Our target is nodulation protein D 2, a bacterial transcriptional regulator. The site is a largely helical, leucine-rich surface in its N-terminal region, bordered by polar loops and residues near the C-terminus. The binder is a 65-residue miniprotein with two helices joined by a loop.

Here is the target: MNNLRKLDLNQLVTLSVLLRERHVSRAAEALYKSQPAVSHALNQLRELFQDPLLVRRDGQYQLTSKAESLCTPLNEALNQLDDLIAQKQFNPLSCQRHFNIAMSDYGAALIAVKLVPYLRKYAPDIDLKIWHCSREEMQNKLHEGSLDLAFGVFNTLDYSLRNQIVFTDKFVSIVDPQVCSQGKMDLVDWVSYPHILVSMKPFDANEIDHQLQLINQQRRIAVTVPYWQIAPQLLMGTDLVLTLAQKAIPLSMSDKFTLFTPPLPLPDLVFQMIWHQRSDTDKAVYWLRETIVELLNEEGEFYYE

And here is the starting design: SQEELEEAPREIRENIRQQIRELYRARRRANGFPEDGTEIDQRMFNRGQERILDAFVAIMRAPLQ

Predicted structure:
């Protein structure tokens, strides 16, 4: 009978012990098995790998070249398996933590709406505080330790901060249909109207006005607000143009506006989760990061066409 | 046969997968957790499991060429 269909974790564990001990009788002691059982397992492994694995020379056992090459990858895989099985890392049901997270209302609508119900069900003793602050403040608060996570679009990060892309978005422009009903607007017309700017800092440059400057154009900012979610409502019945992240537009309101592609090249919005390197080994922060990523990966549904 | 040679790595992978899953469920029962955990717990476990299985298959690849 061929033992390939019988190869299992016990044989891989036996292999690991054989390679470590380099002696059948010592491996048998370590495994709490008989020497004949371990010898039989070694013969099965020899057939599988088409290699003697362990050879006796002048009363000494030596590993073959192939067996030597197996030691590190096998031990690493078995250690990862032990970690996966042991359930020692983190129990969200009993975790008592306060997490401080920074994000805009745009981030909250996409992330917190999913995260909060999940925490209430599966990590009920975690308390969550969400702060709205500028990208510069987010980095400063991460350095100080007053934030655990921050979310946004970051062009440069200090070397002590870690990042992960969580999604991308694109800019769209919207107006009241009285301004334009055709679903397009050229650059000359687009800059001729007053605009709403969404910004946390009233005098900061933004990507849209940066791109306009590169082509020697400018626009009038008639309204500045620090909120993505309210901005579409401010333009109804006016001549204002709003350019914002597509996912920030509530689906229930999408037919109330004329939507069009902005008539200038704008880069994609690369939305990132950032944290300080001191928390790289914090199991609760790690669990929270991975949970957020998984919640967002389930939800290509939030990208409604 | 050629069919046996081509199916052996898949059969080994599936056998080990089922053993890993049963060990995971047994450990959760022993610790008083729901056997499979949440849907997110299951997806995180499945990712870790597949990475470990890839490592084991890579270790065994030479004998199955």
């Amino acid at each position: 009978m061929n033992n390939l269909r019988k190869l299992d974790l016990n044989q891989l564990v036996t292999l690991s012990v054989l390679l470590r001990e380099r002696h059948v009788s010592r491996a048998a002691e370590a495994l709490y098995k008989s020497q004949p059982a371990v010898s039989h397992a070694l013969n099965q492994l020899r057939e599988l790998f088409q290699d003697p694995l362990l050879v006796r020379r002048d009363g000494q056992y030596q590993l073959t070249s192939k067996a030597e090459s197996l030691c590190t990858p096998l031990n690493e895989a078995l250690n990862q398996l032990d970690d996966l099985i042991a359930q020692k890392q983190f129990n969200p049901l009993s975790c008592q933590r306060h997490f401080n997270i920074a994000m805009s209302d745009y981030g909250a609508a996409l992330i917190a709406v999913k995260l909060v119900p999940y925490l209430r069900k599966y990590a009920p003793d975690i308390d969550l505080k969400i702060w709205h602050c500028s990208r510069e403040e987010m980095q400063n608060k991460l350095h100080e330790g007053s934030l655990d996570l921050a979310f946004g679009v970051f062009n440069t990060l200090d070397y002590s901060l870690r990042n992960q892309i969580v999604f991308t978005d694109k800019f769209v422009s919207i107006v009241d249909p009285q301004v334009c009903s055709q679903g397009k607007m050229d650059l000359v017309d687009w800059v001729s109207y007053p605009h709403i700017l969404v910004s946390m800092k009233p005098f900061d440059a933004n990507e849209i006005d940066h791109q306009l400057q590169l082509i020697n154009q400018q626009r009038r900012i008639a309204v500045t607000v620090p909120y993505w979610q309210i901005a579409p409502q401010l333009l109804m019945g006016t001549d204002l143009v709003l350019t914002l992240a597509q996912k920030a537009i509530p689906l229930s309101m999408s037919d109330k506006f004329t939507l069009f592609t902005p008539p200038l090249p704008l880069p994609d919005l690369v939305f990132q989760m950032i944290w300080h390197q001191r928390s790289d080994t914090d199991k609760a922060v790690y669990w929270l990061r991975e949970t957020i990523v998984e919640l967002l990966n389930e939800e290509g549904e939030f990208y409604y066409e | 046969s050629q069919e046996e040679l081509e199916e052996a790595p898949r059969e080994i992978r599936e056998n080990i997968r089922q053993q890993i899953r049963e060990l995971y469920r047994a450990r959760r029962r022993a610790n008083g957790f729901p056997e499979d955990g949440t849907e997110i717990d299951q997806r995180m476990f499945n990712r870790g499991q597949e990475r470990i299985l890839d490592a084991f298959v890579a270790i065994m690849r030479a004998p199955l060429q």

All structures and outcomes are computed, so what we call binding is the predicted quality of an interface, untested by experiment. Each variant is built on the best design so far, the incumbent, and compared with it.

## Variant 1: N31H

We begin with N31H, and predicted affinity is essentially unchanged. At the end of the binder's first helix, asparagine grazes target A86 and Q87, while histidine rests against target Q89. Binder Y24 and F33 gain contacts nearby, but binder L23 loses target I85. The starting design remains the incumbent.

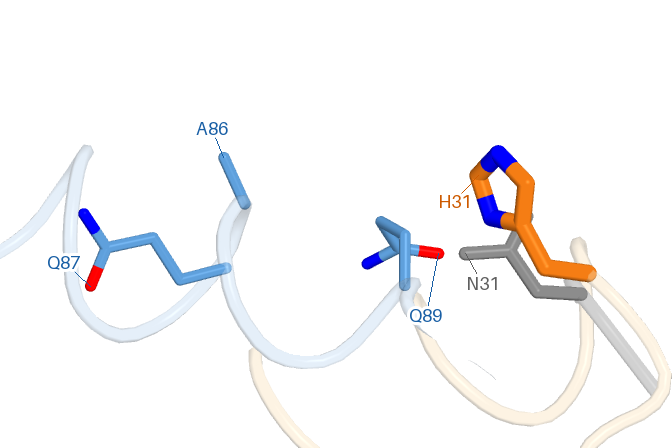
N31H is shown near target A86, Q87 and Q89, with the old side chain gray, the new one orange and target residues blue. Only one of the repeated predictions is pictured each time, with dashes for its possible hydrogen bonds; the text follows the consensus of the predictions, so the two can differ.

## Variant 2: P63A

With P63A, computed binding stays about level. Near the end of the second helix, proline only brushes target K66; alanine meets target F49 and makes a backbone hydrogen bond to K66. Binder I16, L23 and I59 lose contacts, perhaps offsetting that gain, and we keep the incumbent.

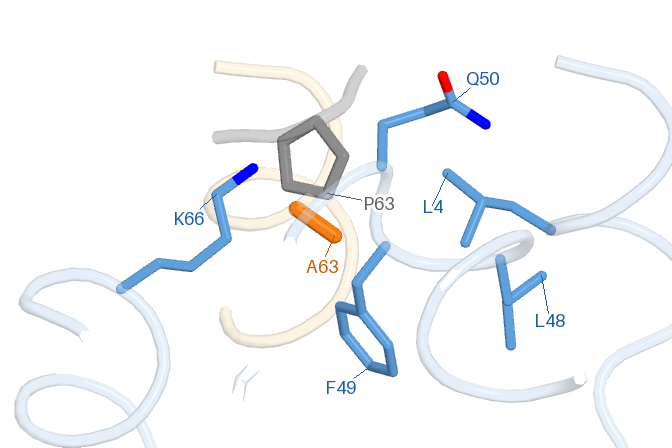
P63A appears beside target L4, L48, F49, Q50 and K66.

## Variant 3: F33E

Next comes F33E, and predicted affinity increases. In the binder's loop, phenylalanine lies against target N91, whereas glutamate scarcely reaches target Q89. Notice that the whole pose shifts: binder I40 trades target Y118 and E294 for W287, and binder R28 and D41 settle against target Q89. A charged residue comfortable in water may favor this arrangement indirectly. We carry F33E forward.

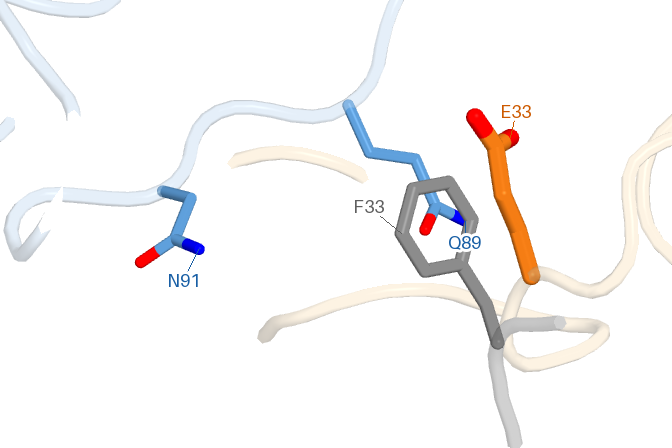
F33E is drawn with target Q89 and N91.

## Variant 4: M44A

M44A is predicted to impair binding. In the incumbent, this second-helix methionine stretches across target T281, K283 and Y286. Alanine meets target E290 instead, as the pose moves and binder I40 returns to target Y118 and E294. The long, flexible side chain probably helps hold the incumbent's arrangement, so methionine stays.

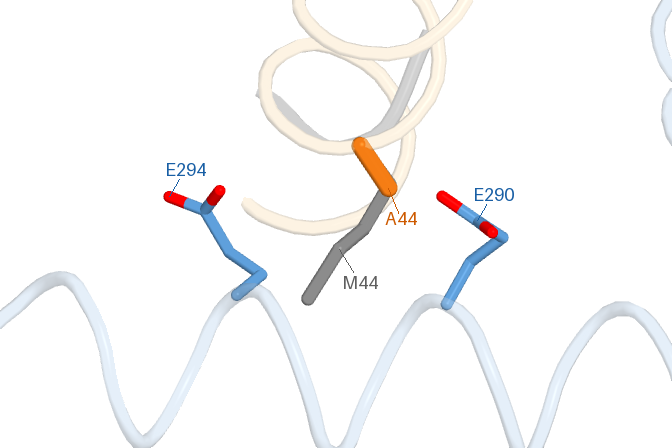
M44A is shown near target E290 and E294, with the old binder laid onto the new pose.

## Variant 5: R27Y+P34S+F56L

For R27Y+P34S+F56L, computed binding goes down sharply. In the first helix, tyrosine keeps arginine's contact with target I85 and adds a hydrogen bond to the backbone of target A86. In the loop, serine loses proline's backbone hydrogen bond to target Q89. In the second helix, leucine retains target L12 and A77 but gives up L9 and L78. The pose also shifts. This variant alone cannot apportion the blame, and we keep none of it.

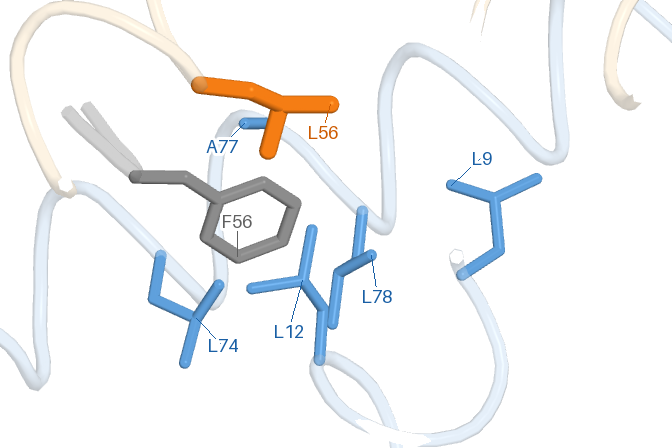
F56L is drawn among target L9, L12, L74, A77 and L78.

## Variant 6: L64E

L64E makes little difference to predicted affinity. At the binder's C-terminal end, leucine skims target Q50 and K66. Glutamate sits more firmly against that lysine, without a salt bridge, while binder A62 loses its backbone hydrogen bond to it. The trade looks even, and the incumbent stands.

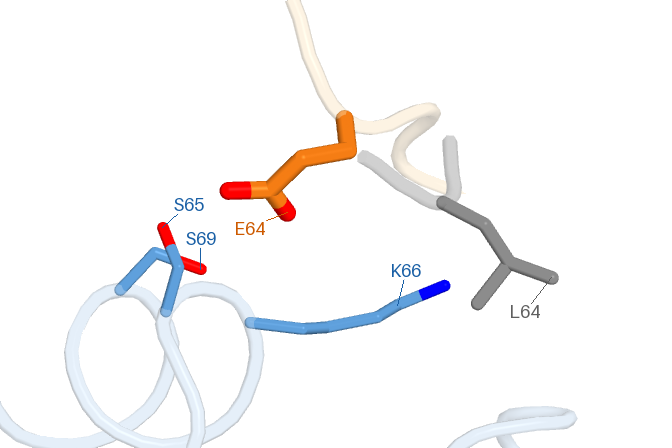
L64E appears near target S65, K66 and S69, with the old binder laid onto the new pose.

## Variant 7: L23A+F56W+I59A

Now take L23A+F56W+I59A: predicted affinity decreases greatly. Binder F56 spans target L9, L12, A77 and L78, and tryptophan keeps only L12. A turn along, alanine at binder position 59 holds target P73 but loses F49 and L74. Binder A23 touches target I85 more steadily than leucine does. Poorer hydrophobic packing along the second helix is a plausible cause, though no substitution is isolated. We discard all three.

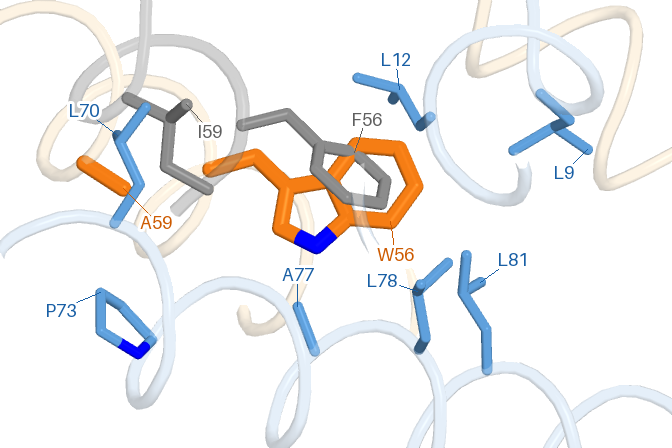
F56W+I59A is shown with target L9, L12, L70, P73, A77, L78 and L81.

## Variant 8: P9E+I20F+R47N

Computed binding goes down with P9E+I20F+R47N. Binder position 9 has no lasting contact before or after. Binder F20 keeps target L81 and adds L9, and binder N47 gains a hydrogen bond to target Y286. Those gains do not explain the decline. It may matter that binder R28 leaves target Q89 and approaches the like-charged target K283. The incumbent stays.

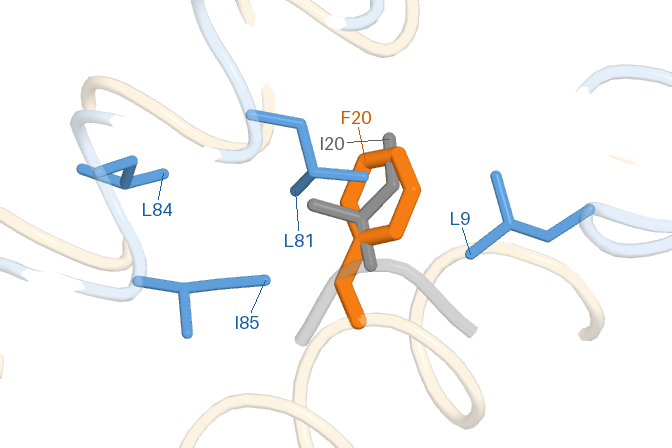
I20F sits among target L9, L81, L84 and I85.

## Variant 9: R28T

R28T leaves computed binding much as it is. This first-helix arginine hydrogen-bonds to the target backbone at I85 and Q87 and leans on Q89, which threonine hardly reaches. Binder R27 picks up the bond to target I85, possibly compensating. We retain arginine.

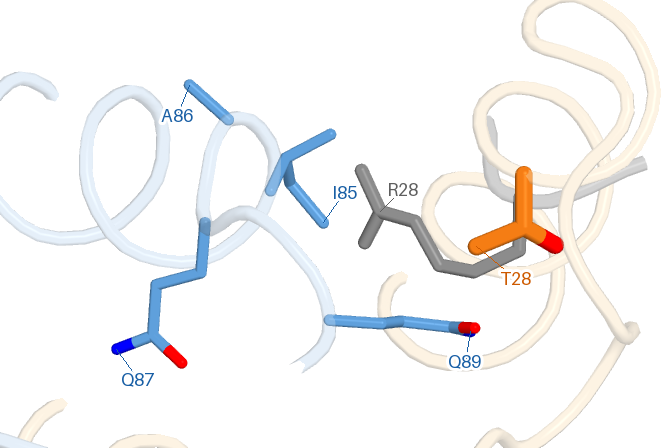
R28T is drawn beside target I85, A86, Q87 and Q89.

## Variant 10: I52H

I52H is predicted to impair binding severely. From the second helix, isoleucine nestles against target Q80, L81 and L84. Histidine keeps only the glutamine. Its polar ring presumably suits the leucines much less than a branched hydrocarbon does, and here a single substitution accounts for the loss. Isoleucine stays.

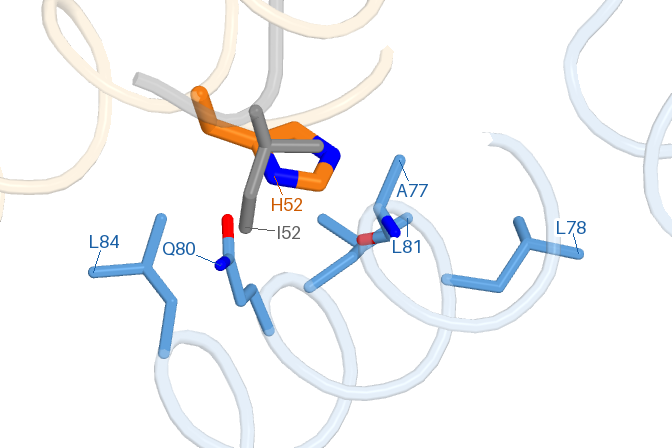
I52H appears with target A77, L78, Q80, L81 and L84.

## Variant 11: P9Y+F45M+F56D

With P9Y+F45M+F56D, predicted affinity decreases steeply. The binder cannot be placed reliably, so we have no new contacts to read. In the incumbent, binder P9 has no steady partner, F45 touches target L84, and binder F56 covers a hydrophobic patch. Burying aspartate there would probably be costly, but the other substitutions may contribute. Nothing is carried forward.

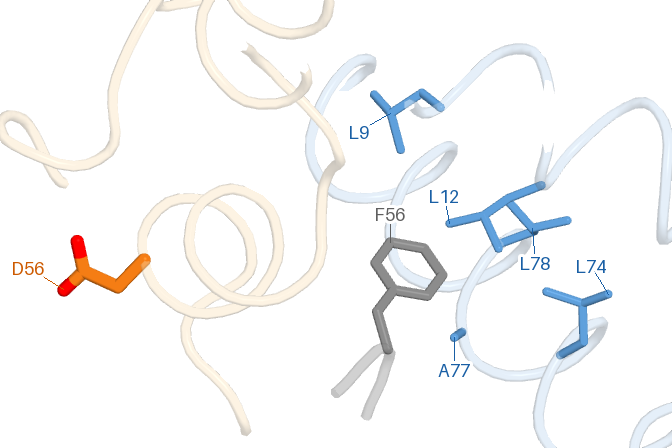
F56D is shown near target L9, L12, L74, A77 and L78, with the variant laid onto the earlier design's pose.

## Variant 12: P9L+I12F+P63A

For P9L+I12F+P63A, computed binding goes up. Early in the first helix, leucine reaches target L4, where proline has no steady contact. Binder I12 only grazes target R5 and L7, while phenylalanine engages target L4, L7 and L12. Binder A63 again meets target F49 and K66. Since P63A alone is neutral on the starting design, the likelier source is fuller coverage of the target's N-terminal leucines, though we cannot separate the contributions. This becomes the incumbent.

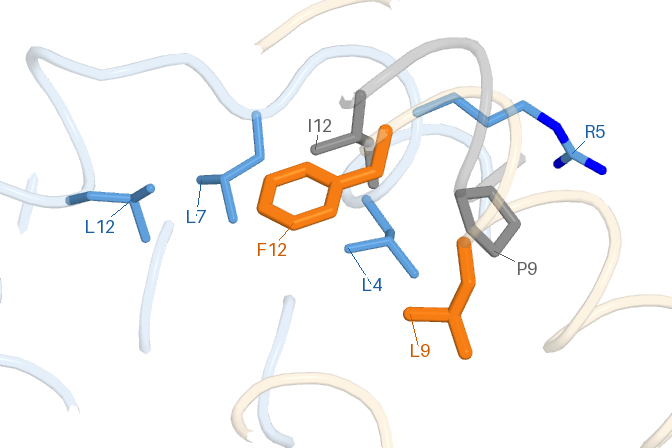
P9L+I12F is drawn against target L4, R5, L7 and L12.

## Variant 13: R27W

Predicted affinity holds steady with R27W. Tryptophan preserves arginine's contact with target I85 and extends over A86 and Q87. The extra contact at this partly polar edge apparently adds little, so we leave it out.

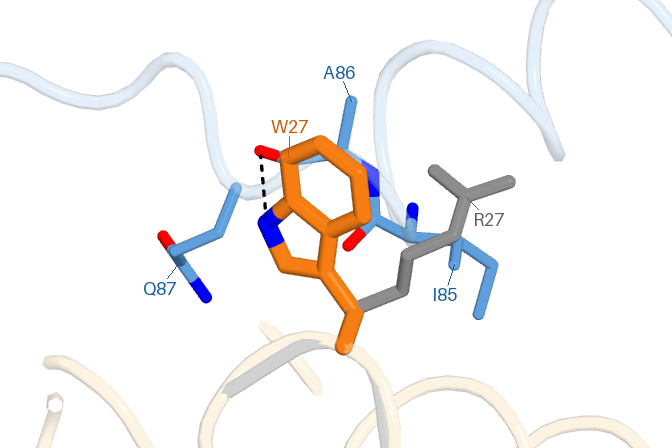
R27W appears by target I85, A86 and Q87, with the old binder laid onto the new pose.

## Variant 14: F12W

F12W brings no clear change in computed binding. Tryptophan covers the same target L4, L7 and L12, adding a hydrogen bond to the L7 backbone. Meanwhile, binder A8 and E11 lose packing at the target's N-terminus, which may cancel the benefit. We keep phenylalanine.

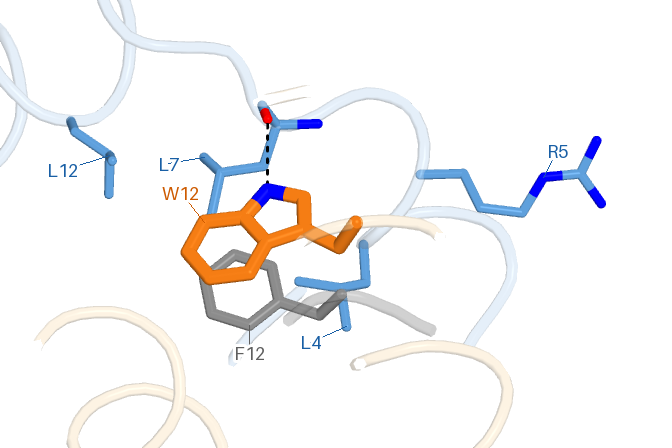
F12W is shown with target L4, R5, L7 and L12.

## Variant 15: F56L

On its own, F56L leaves predicted affinity about the same. Leucine holds target L12 and A77 while losing L9 and L78, and binder I59 loses target L74. A smaller hydrophobic side chain seems sufficient. That points toward R27Y, P34S or the combination in variant 5, although the background differs. The incumbent is unchanged.

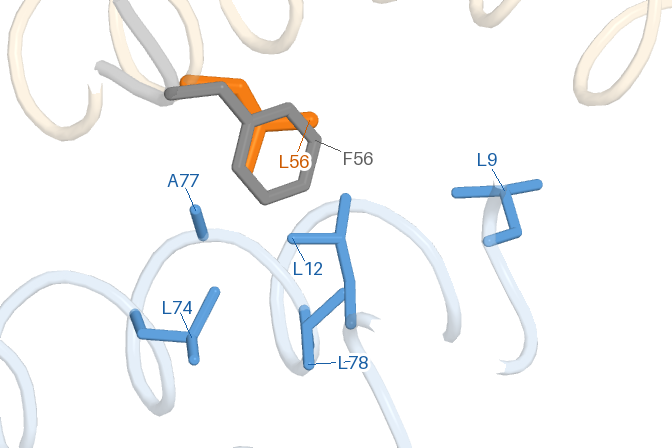
F56L appears among target L9, L12, L74, A77 and L78.

The best design overall is variant 12, carrying P9L+I12F+F33E+P63A, and its predicted binding is far better than the starting design's.

Its sequence is: SQEELEEALREFRENIRQQIRELYRARRRANGEPEDGTEIDQRMFNRGQERILDAFVAIMRAALQ

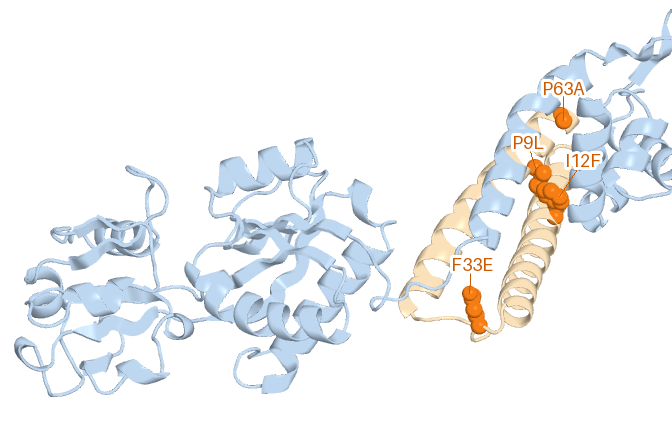
The final complex is shown with the target pale blue, the binder pale orange and side chains that differ from the start as orange spheres.

So what does this target want? The predictions favor hydrophobic coverage of its leucine-rich surface by both helices. On the first, they favor leucine at binder position 9 together with phenylalanine or tryptophan at 12, while binder N15 and Q19 hydrogen-bond to the target backbone. On the second, they favor isoleucine at 52 and phenylalanine or leucine at 56, with binder I59, M60 and A63 continuing the nonpolar face. Glutamate at binder position 33 and methionine at 44 appear to support a pose reaching target Q89, K283 and W287.

The predictions argue against histidine at binder position 52 and shortening 44 to alanine. Aspartate or tryptophan at 56 and alanine at 59 are suspect, though seen only in combinations. At binder positions 27, 28, 31 and 64, the single substitutions rearrange contacts with little effect, so an added contact need not mean higher predicted affinity.